Engineer: The target is a cyclophilin-like domain-containing protein from Actinomycetes, possibly just one domain of it: MSATRVRLSTPDAEIVVRTADNPTSRDFVAKLPLTLTFEDFAGKEKISHLPERLTTGGSPGSVTRNGALIYYKPCSHLGFYYNADGGHDDDVITIGDIESGMRQLDHLEQGPVTVEVIE

The starting design is a 72-residue minibinder: GLSRELLNKMKSLRSPYSSKEKQLEIIKDLKETATKEELKEFIEVFKSQPPKKDVAIKEEDVIAMLEAKVNQ

Backbone model:
């Protein structure tokens, strides 16, 4: 069985994420569709605050890596790393990895982003 | 550039989920443990971020508290 895929789209961008298999990623998928806004954080990642916290029990921390979609527990935000330092962080849960559209990350800042499950 | 630990502190200072008490704790920790060079860079990066209004301690007040340490 394939992992669930999620599309993040604007008029100018389409990013497809293959989701990880953990309780947090499944909770995120269950809450879709969403409209989110993204902003740059410190030249390291594009982040978006979620309207609700995700469940985090049973989900491991991760090594930060470029192309990962993550959930940062303390601040309840999603992030796409594009300039990760490769360090481990117990508070960074992998939601998934970009399957396509990595070069379009900057477009996510230009307006509302539709986030939805795709088959 | 700033360490991931310092960047995480910045994220918390800019989060609606951080209480005033948490923000004050972070500010105290930065003043006690960061070098002057780290604080100067932290303040520079903090100022470069998009404004956040939904925070317990206003961004300009956080900046002023940190600048007070740098200017000692």
């Amino acid at each position: 069985m394939s992992a669930t895929r999620v599309r993040l789209s604007t008029p100018d961008a389409e990013i497809v994420v293959r989701t990880a298999d953990n309780p947090t990623s499944r909770d995120f998928v269950a809450k879709l569709p969403l409209t989110l806004t993204f902003e740059d954080f410190a030249g390291k990642e594009k982040i978006s605050h979620l309207p609700e916290r995700l469940t985090t029990g049973g989900s491991p921390g991760s090594v930060t890596r470029n192309g990962a979609l993550i959930y940062y527990k303390p601040c309840s935000h999603l992030g796409f790393y594009y300039n990760a330092d490769g360090g481990h962080d117990d508070d960074v849960i992998t939601i998934g990895d970009i399957e396509s559209g990595m070069r379009q990350l900057d477009h996510l800042e230009q307006g509302p982003v539709t986030v939805e499950v795709i088959e | 550039g700033l360490s991931r630990e310092l960047l995480n502190k910045m994220k918390s200072l800019r989060s609606p989920y951080s209480s005033k008490e948490k923000q004050l704790e972070i500010i105290k920790d930065l003043k006690e443990t960061a070098t002057k060079e780290e604080l100067k860079e932290f303040i520079e990066v903090f100022k470069s971020q998009p404004p956040k209004k939904d925070v317990a301690i206003k961004e300009e007040d956080v900046i002023a508290m940190l600048e007070a340490k740098v200017n000692q």

Where do they meet?

Analyst: The binder's first helix lies against the target's Phe41 and Tyr72 and reaches the acidic Glu39, Glu45, Asp85 and Asp89. The loop after it meets the target around Arg53 and Cys75, and a later loop runs past target Glu39 and Ala42. Nothing here comes from an experiment: the structures and all effects on binding are a model's predictions.

Engineer: Call the best design at each point the parent. What happens on changing binder serine 18 to tyrosine? This loop serine has no stable partner on the target.

Analyst: That is a predicted loss. The ring only grazes target Pro74 and Cys75, while binder Arg4 settles against target Asp89. These contacts don't explain the drop, and the start remains the parent.

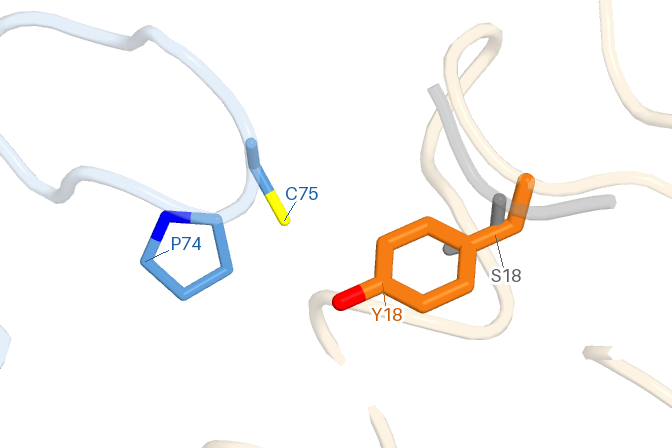
Serine 18 to tyrosine near target Pro74 and Cys75, with the old side chain gray, the new one orange and target residues blue. Throughout, dashed lines are the polar contacts of just the one model drawn; only those that persist from model to model count as bonds in the text.

Engineer: In the first helix, binder Asn8 rests on target Tyr72 and hydrogen-bonds to Asp89. What about asparagine 8 to tyrosine?

Analyst: The design is expected to be a much weaker binder, and it has no reliable placement on the target. The ring is probably too bulky for a spot that fits a small polar amide.

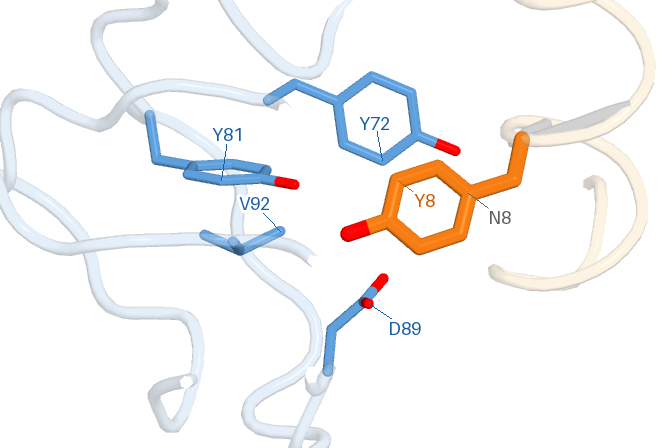
Asparagine 8 to tyrosine, overlaid on the parent's pose near target Tyr72, Tyr81 and Asp89.

Engineer: And glutamine 49 to arginine, in the binder's later loop? The glutamine lies against target Phe41 and hydrogen-bonds to the backbone of Ala42.

Analyst: A large predicted loss, with the binding geometry left uncertain. A longer, positive side chain may be hard to accommodate beside that aromatic ring.

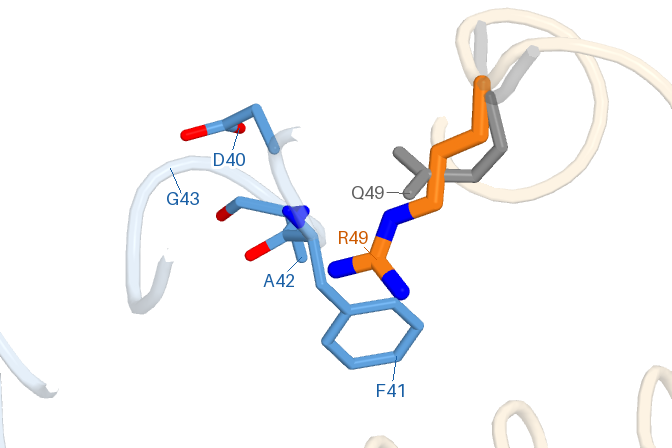
Glutamine 49 to arginine, overlaid on the parent's pose near target Phe41 and Ala42.

Engineer: With those same starting contacts, how does glutamine 49 to valine fare?

Analyst: Predicted binding is essentially unchanged. Valine still touches target Phe41, but the backbone hydrogen bond goes, as does one from binder Lys52 to target His49. Nonpolar contact seems to be enough here. The parent keeps glutamine.

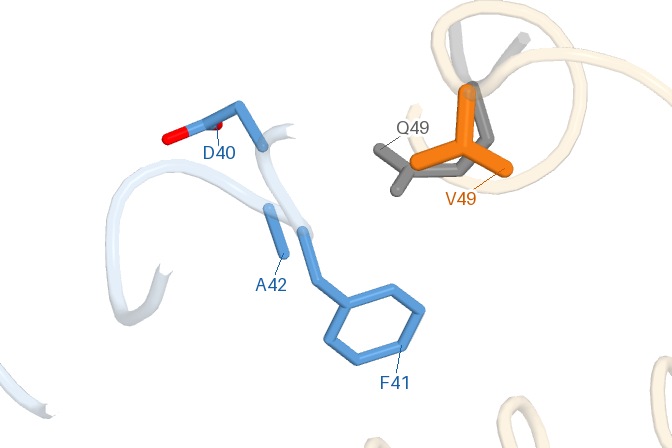
Glutamine 49 to valine beside target Asp40, Phe41 and Ala42.

Engineer: Binder Lys11, in the first helix, lies against target Phe41, Tyr72 and His77 and forms a salt bridge with Glu45. What does lysine 11 to alanine do?

Analyst: It is computed to be highly unfavorable, and no dependable complex emerges. Lysine likely does two jobs, laying its carbon chain along the rings and pairing its charged tip with the acid. Alanine is too short for either.

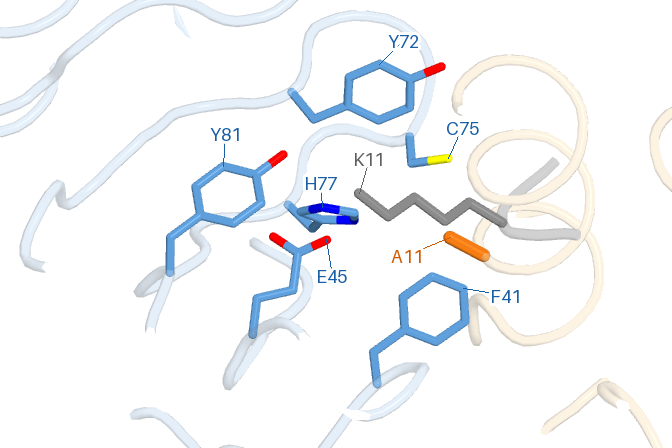
Lysine 11 to alanine among target Phe41, Glu45, Tyr72 and His77.

Engineer: Its neighbor on the helix only brushes target Cys75. What about serine 12 to lysine?

Analyst: That is a predicted gain, and the design becomes the parent. Lys12 reaches target Pro74, so its longer carbon chain plausibly adds useful packing. Elsewhere, binder Arg4 trades its salt bridge with target Asp89 for simple contact.

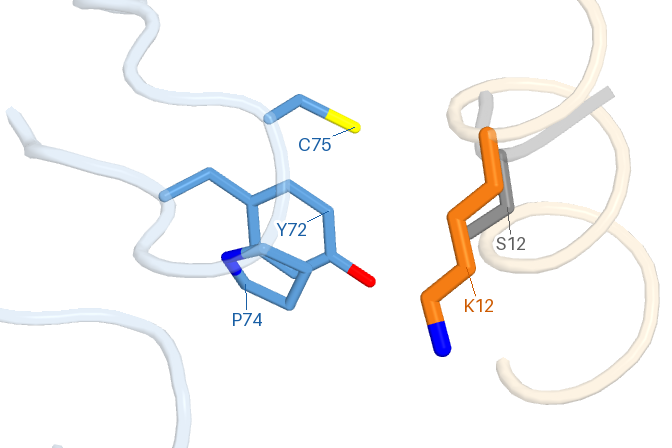
Serine 12 to lysine near target Tyr72, Pro74 and Cys75.

Engineer: In this parent, binder Asn8 touches target Tyr72 and hydrogen-bonds to both it and Asp89. How does asparagine 8 to tyrosine fare here?

Analyst: Again the predicted loss is large, with no trustworthy bound arrangement. Having Lys12 nearby apparently does nothing to make room for the ring or replace the amide's bonds.

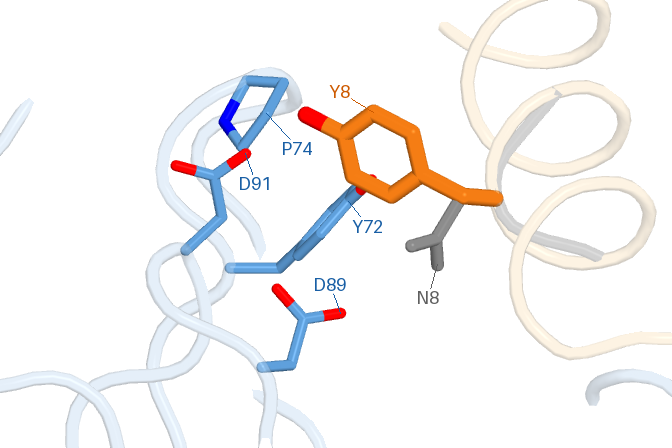
Asparagine 8 to tyrosine, overlaid on the parent's pose near target Tyr72, Pro74 and Asp89.

Engineer: And serine 18 to tyrosine on this parent, where the serine still lacks a lasting contact?

Analyst: This time the design is expected to be a stronger binder, and Tyr18 is carried forward. The ring sits against target Pro74, and binder Arg4 regains its salt bridge with target Asp89. Only Lys12 distinguishes this from the earlier Tyr18 design, so the lysine may help seat the ring on the proline they share.

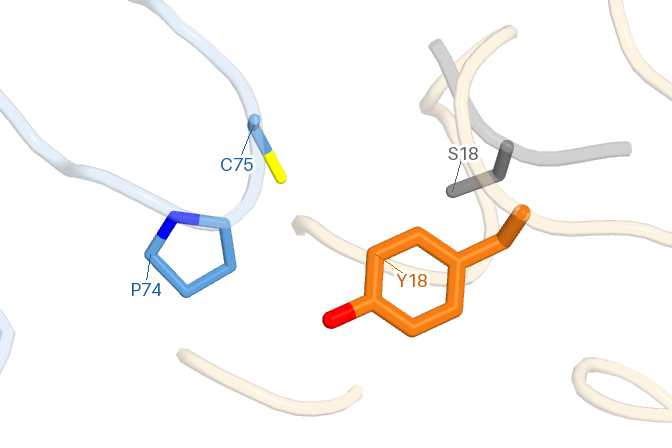
Serine 18 to tyrosine beside target Pro74 and Cys75.

Engineer: What about glutamine 49 to lysine? The glutamine still meets target Phe41 and the Ala42 backbone.

Analyst: It is computed to be strongly unfavorable, and the binder's position becomes unclear. Valine gives up the hydrogen bond at no evident cost, so the likelier problem is the long, positive side chain that lysine and arginine have in common.

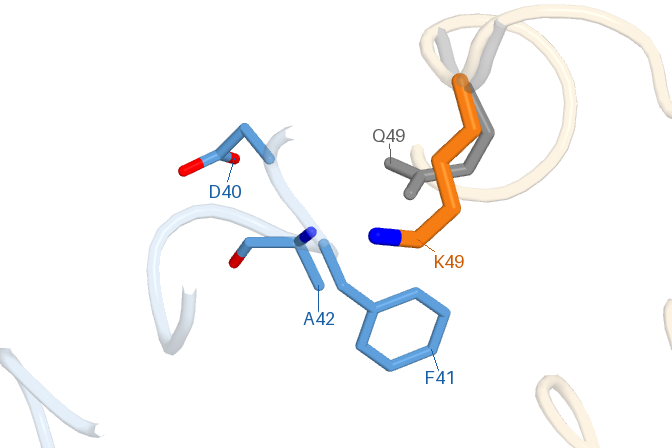
Glutamine 49 to lysine, overlaid on the parent's pose near target Asp40, Phe41 and Ala42.

Engineer: Binder Asn8 now rests on target Tyr72 and bonds to Asp89. What comes of asparagine 8 to histidine?

Analyst: A much weaker binder is expected, with no well-defined docking. Even a smaller ring that can form hydrogen bonds is no substitute, which suggests that asparagine's particular size and geometry matter.

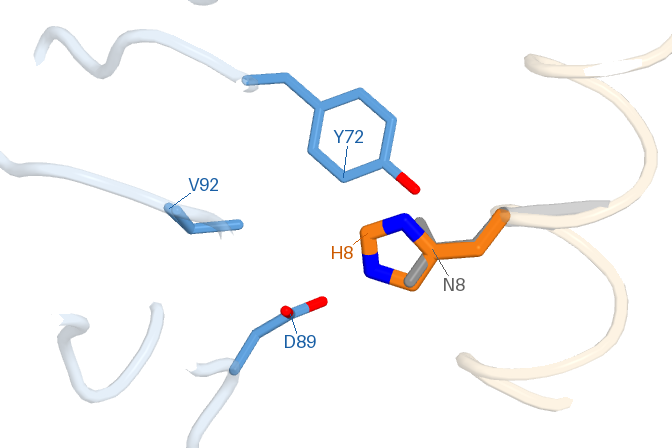
Asparagine 8 to histidine, overlaid on the parent's pose near target Tyr72, Asp89 and Val92.

Engineer: Binder Lys12 leans on target Pro74. How about lysine 12 to leucine?

Analyst: That replacement brings a large predicted loss and leaves no credible complex to inspect. Serine and lysine are both accommodated, so the position may prefer a polar side chain, or may lack room for leucine's branching.

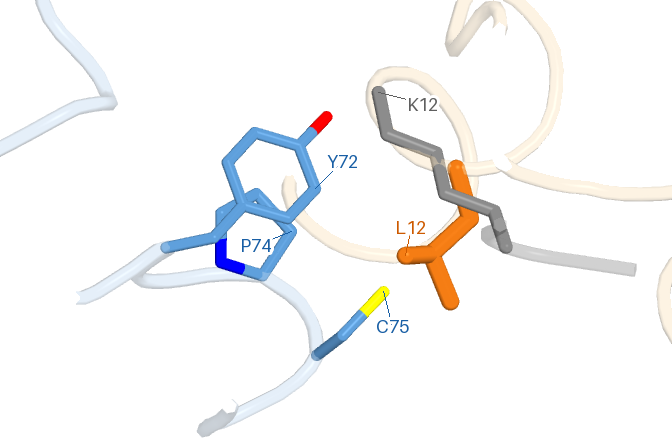
Lysine 12 to leucine near target Tyr72, Pro74 and Cys75.

Engineer: In the later loop, binder Pro50 touches target Glu39. What does proline 50 to glutamate do?

Analyst: It is computed to be very unfavorable, and the binder cannot be placed with confidence. The new acid would probably repel target Glu39, and removing proline may also loosen the loop.

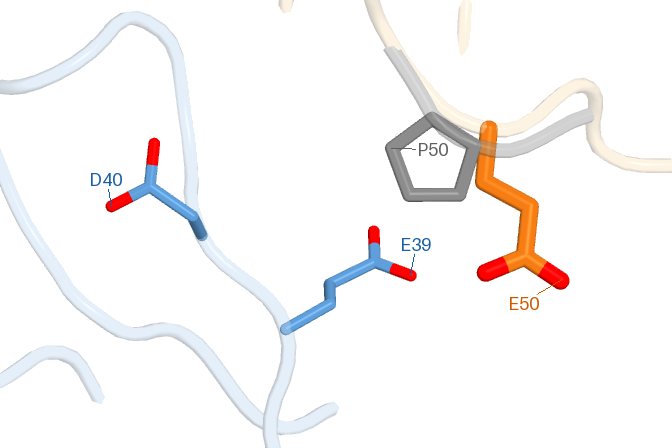
Proline 50 to glutamate, overlaid on the parent's pose near target Glu39 and Asp40.

Engineer: In the loop after the first helix, binder Tyr17 lies against target His49, Arg53, Cys75 and Ser76. What about tyrosine 17 to glutamate?

Analyst: The predicted gain is large, and this becomes the parent. Glutamate forms a salt bridge with target Arg53 and a hydrogen bond to His49 while still touching Cys75 and Ser76. Binder Pro16 also meets target His49. Matching the arginine's charge likely outweighs what disappears: binder Arg4's salt bridge to target Asp89 and binder Pro50's contact with target Glu39.

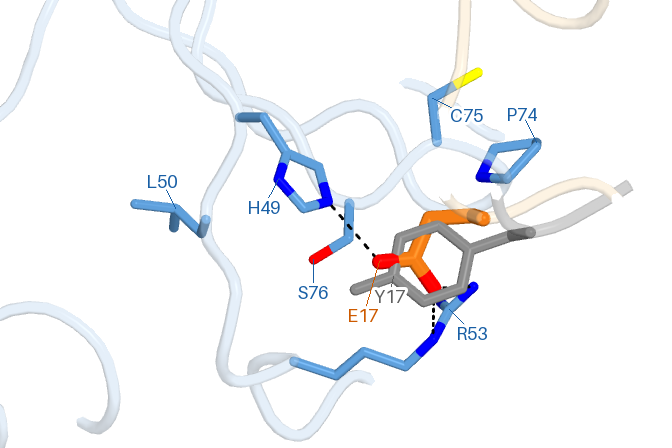
Tyrosine 17 to glutamate among target His49, Arg53, Cys75 and Ser76.

Engineer: Binder Lys52, in the later loop, has a salt bridge to target Glu39. What follows from lysine 52 to leucine?

Analyst: This design is expected to be a weaker binder. Leucine finds no lasting partner, and binder Arg14 also loses its bridge to target Glu39, though binder Pro50 touches that acid again. Binder Glu17 moves its hydrogen bond from target His49 to Ser76. Leaving Glu39 without its positive partners is the probable cost.

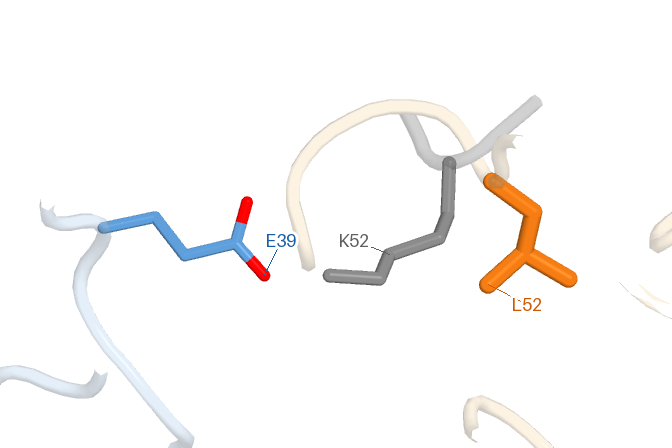
Lysine 52 to leucine near target Glu39.

Engineer: And leucine 7 to phenylalanine, in the binder's first helix? The leucine sits against target Phe41 and Lys44.

Analyst: A large predicted loss. The ring keeps those contacts and adds target Ala42 and Glu45, but binder Asn8 loses a hydrogen bond to target Tyr72, and binder Lys52 its bridge to target Glu39. The extra bulk may push the binder out of register, so touching more of the target need not help.

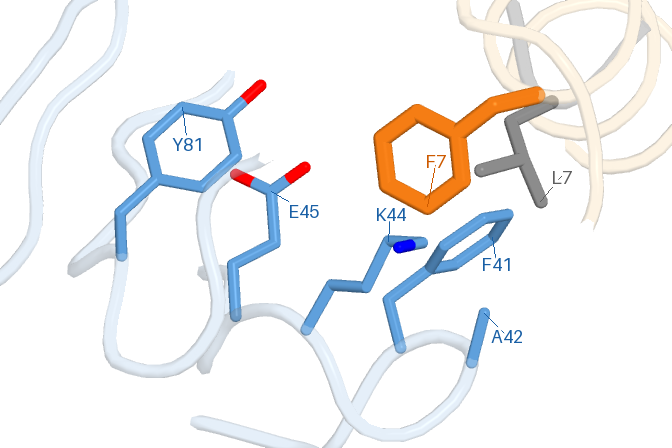
Leucine 7 to phenylalanine among target Phe41, Ala42, Lys44 and Glu45.

Engineer: Binder Ser15, just past that helix, touches target Cys75. How does serine 15 to leucine fare?

Analyst: It is computed to be sharply unfavorable. Leucine still meets Cys75, but binder Pro16 and Glu17 let go of target His49, and Glu17 also leaves Cys75. A larger residue seems to lever the loop away.

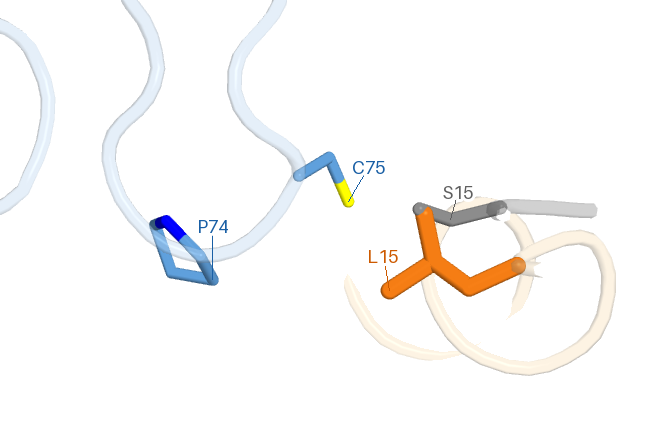
Serine 15 to leucine beside target Pro74 and Cys75.

Engineer: Early in the first helix, binder Arg4 pairs with target Asp85 and rests on Gly87 and Asp89. What about arginine 4 to lysine?

Analyst: The result is expected to be a far weaker binder, with no clear way of sitting on the target. The charge is the same, so this acidic loop probably needs arginine's reach and its broad, hydrogen-bonding guanidinium group.

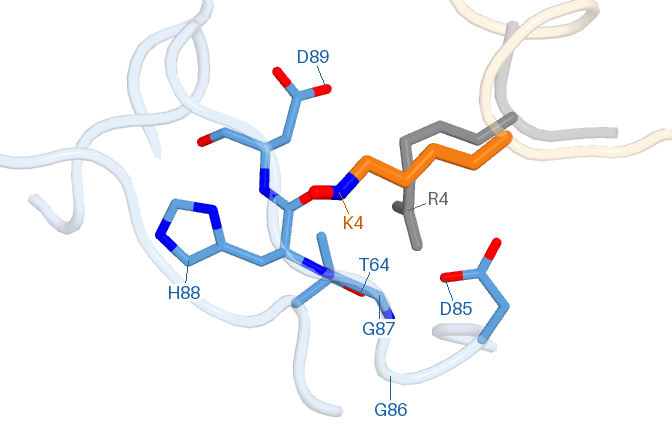
Arginine 4 to lysine near target Asp85, Gly87, His88 and Asp89.

Engineer: What does serine 15 to methionine do, where the serine touches target Cys75?

Analyst: That is a predicted loss, though smaller than leucine's. Methionine keeps the contact, and binder Arg4 regains its bridge to target Asp89, but binder Pro16 and Glu17 lose the same contacts as with leucine. Size again looks responsible, perhaps softened by methionine's flexibility.

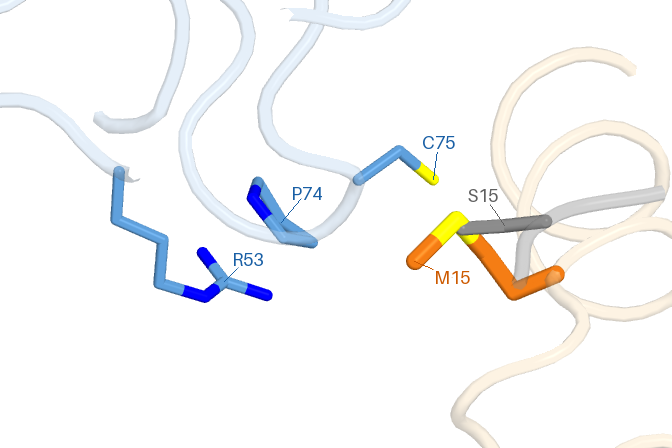
Serine 15 to methionine near target Arg53, Pro74 and Cys75.

Engineer: Binder Met10, in the first helix, lies against target Phe41. How about methionine 10 to isoleucine?

Analyst: It is computed to be about neutral, so methionine stays. Isoleucine also meets Phe41, while binder Arg4 bridges to target Asp89 and binder Pro50 touches target Glu39. Either hydrophobic side chain appears to serve.

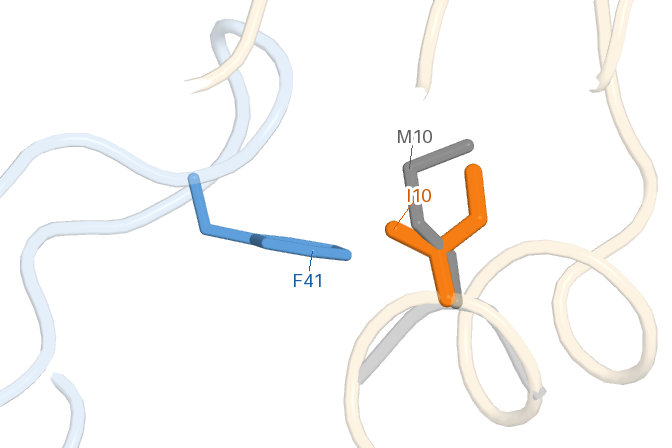
Methionine 10 to isoleucine beside target Phe41.

Engineer: Which design ranks highest overall?

Analyst: The one combining serine 12 to lysine, serine 18 to tyrosine and tyrosine 17 to glutamate. It is expected to be a much stronger binder than the start, and its interface is predicted with confidence. Its sequence is: GLSRELLNKMKKLRSPEYSKEKQLEIIKDLKETATKEELKEFIEVFKSQPPKKDVAIKEEDVIAMLEAKVNQ

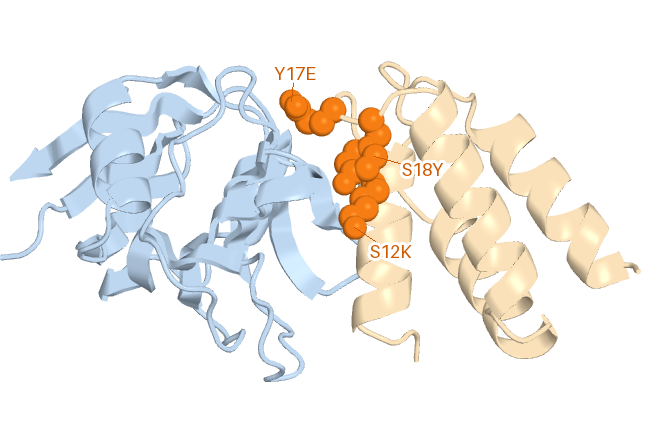
The whole final complex, with the target pale blue, the binder pale orange and side chains that differ from the start as orange spheres.

Engineer: So what does this target want from a binder?

Analyst: Along the binder's first helix, the predictions favor Arg4 at target Asp85, Asn8 between target Tyr72 and Asp89, and Lys11 crossing the target's aromatic patch to Glu45. Target Phe41 suits moderate nonpolar contact, from leucine at binder position 7, methionine or isoleucine at 10, and glutamine or valine at 49.

Around that core, they favor glutamate at binder position 17 facing target Arg53 and His49, with a small residue at 15. Binder Arg14 and Lys52 supply positive charge for target Glu39. Binder Lys12 and Tyr18 cover target Pro74, with the tyrosine favored only alongside the lysine.

On the binder, the predictions argue against rings at 7 or 8, bulk at 15, long positive side chains at 49, glutamate at 50, leucine at 12 or 52, trimming Lys11, and treating lysine as a stand-in for Arg4.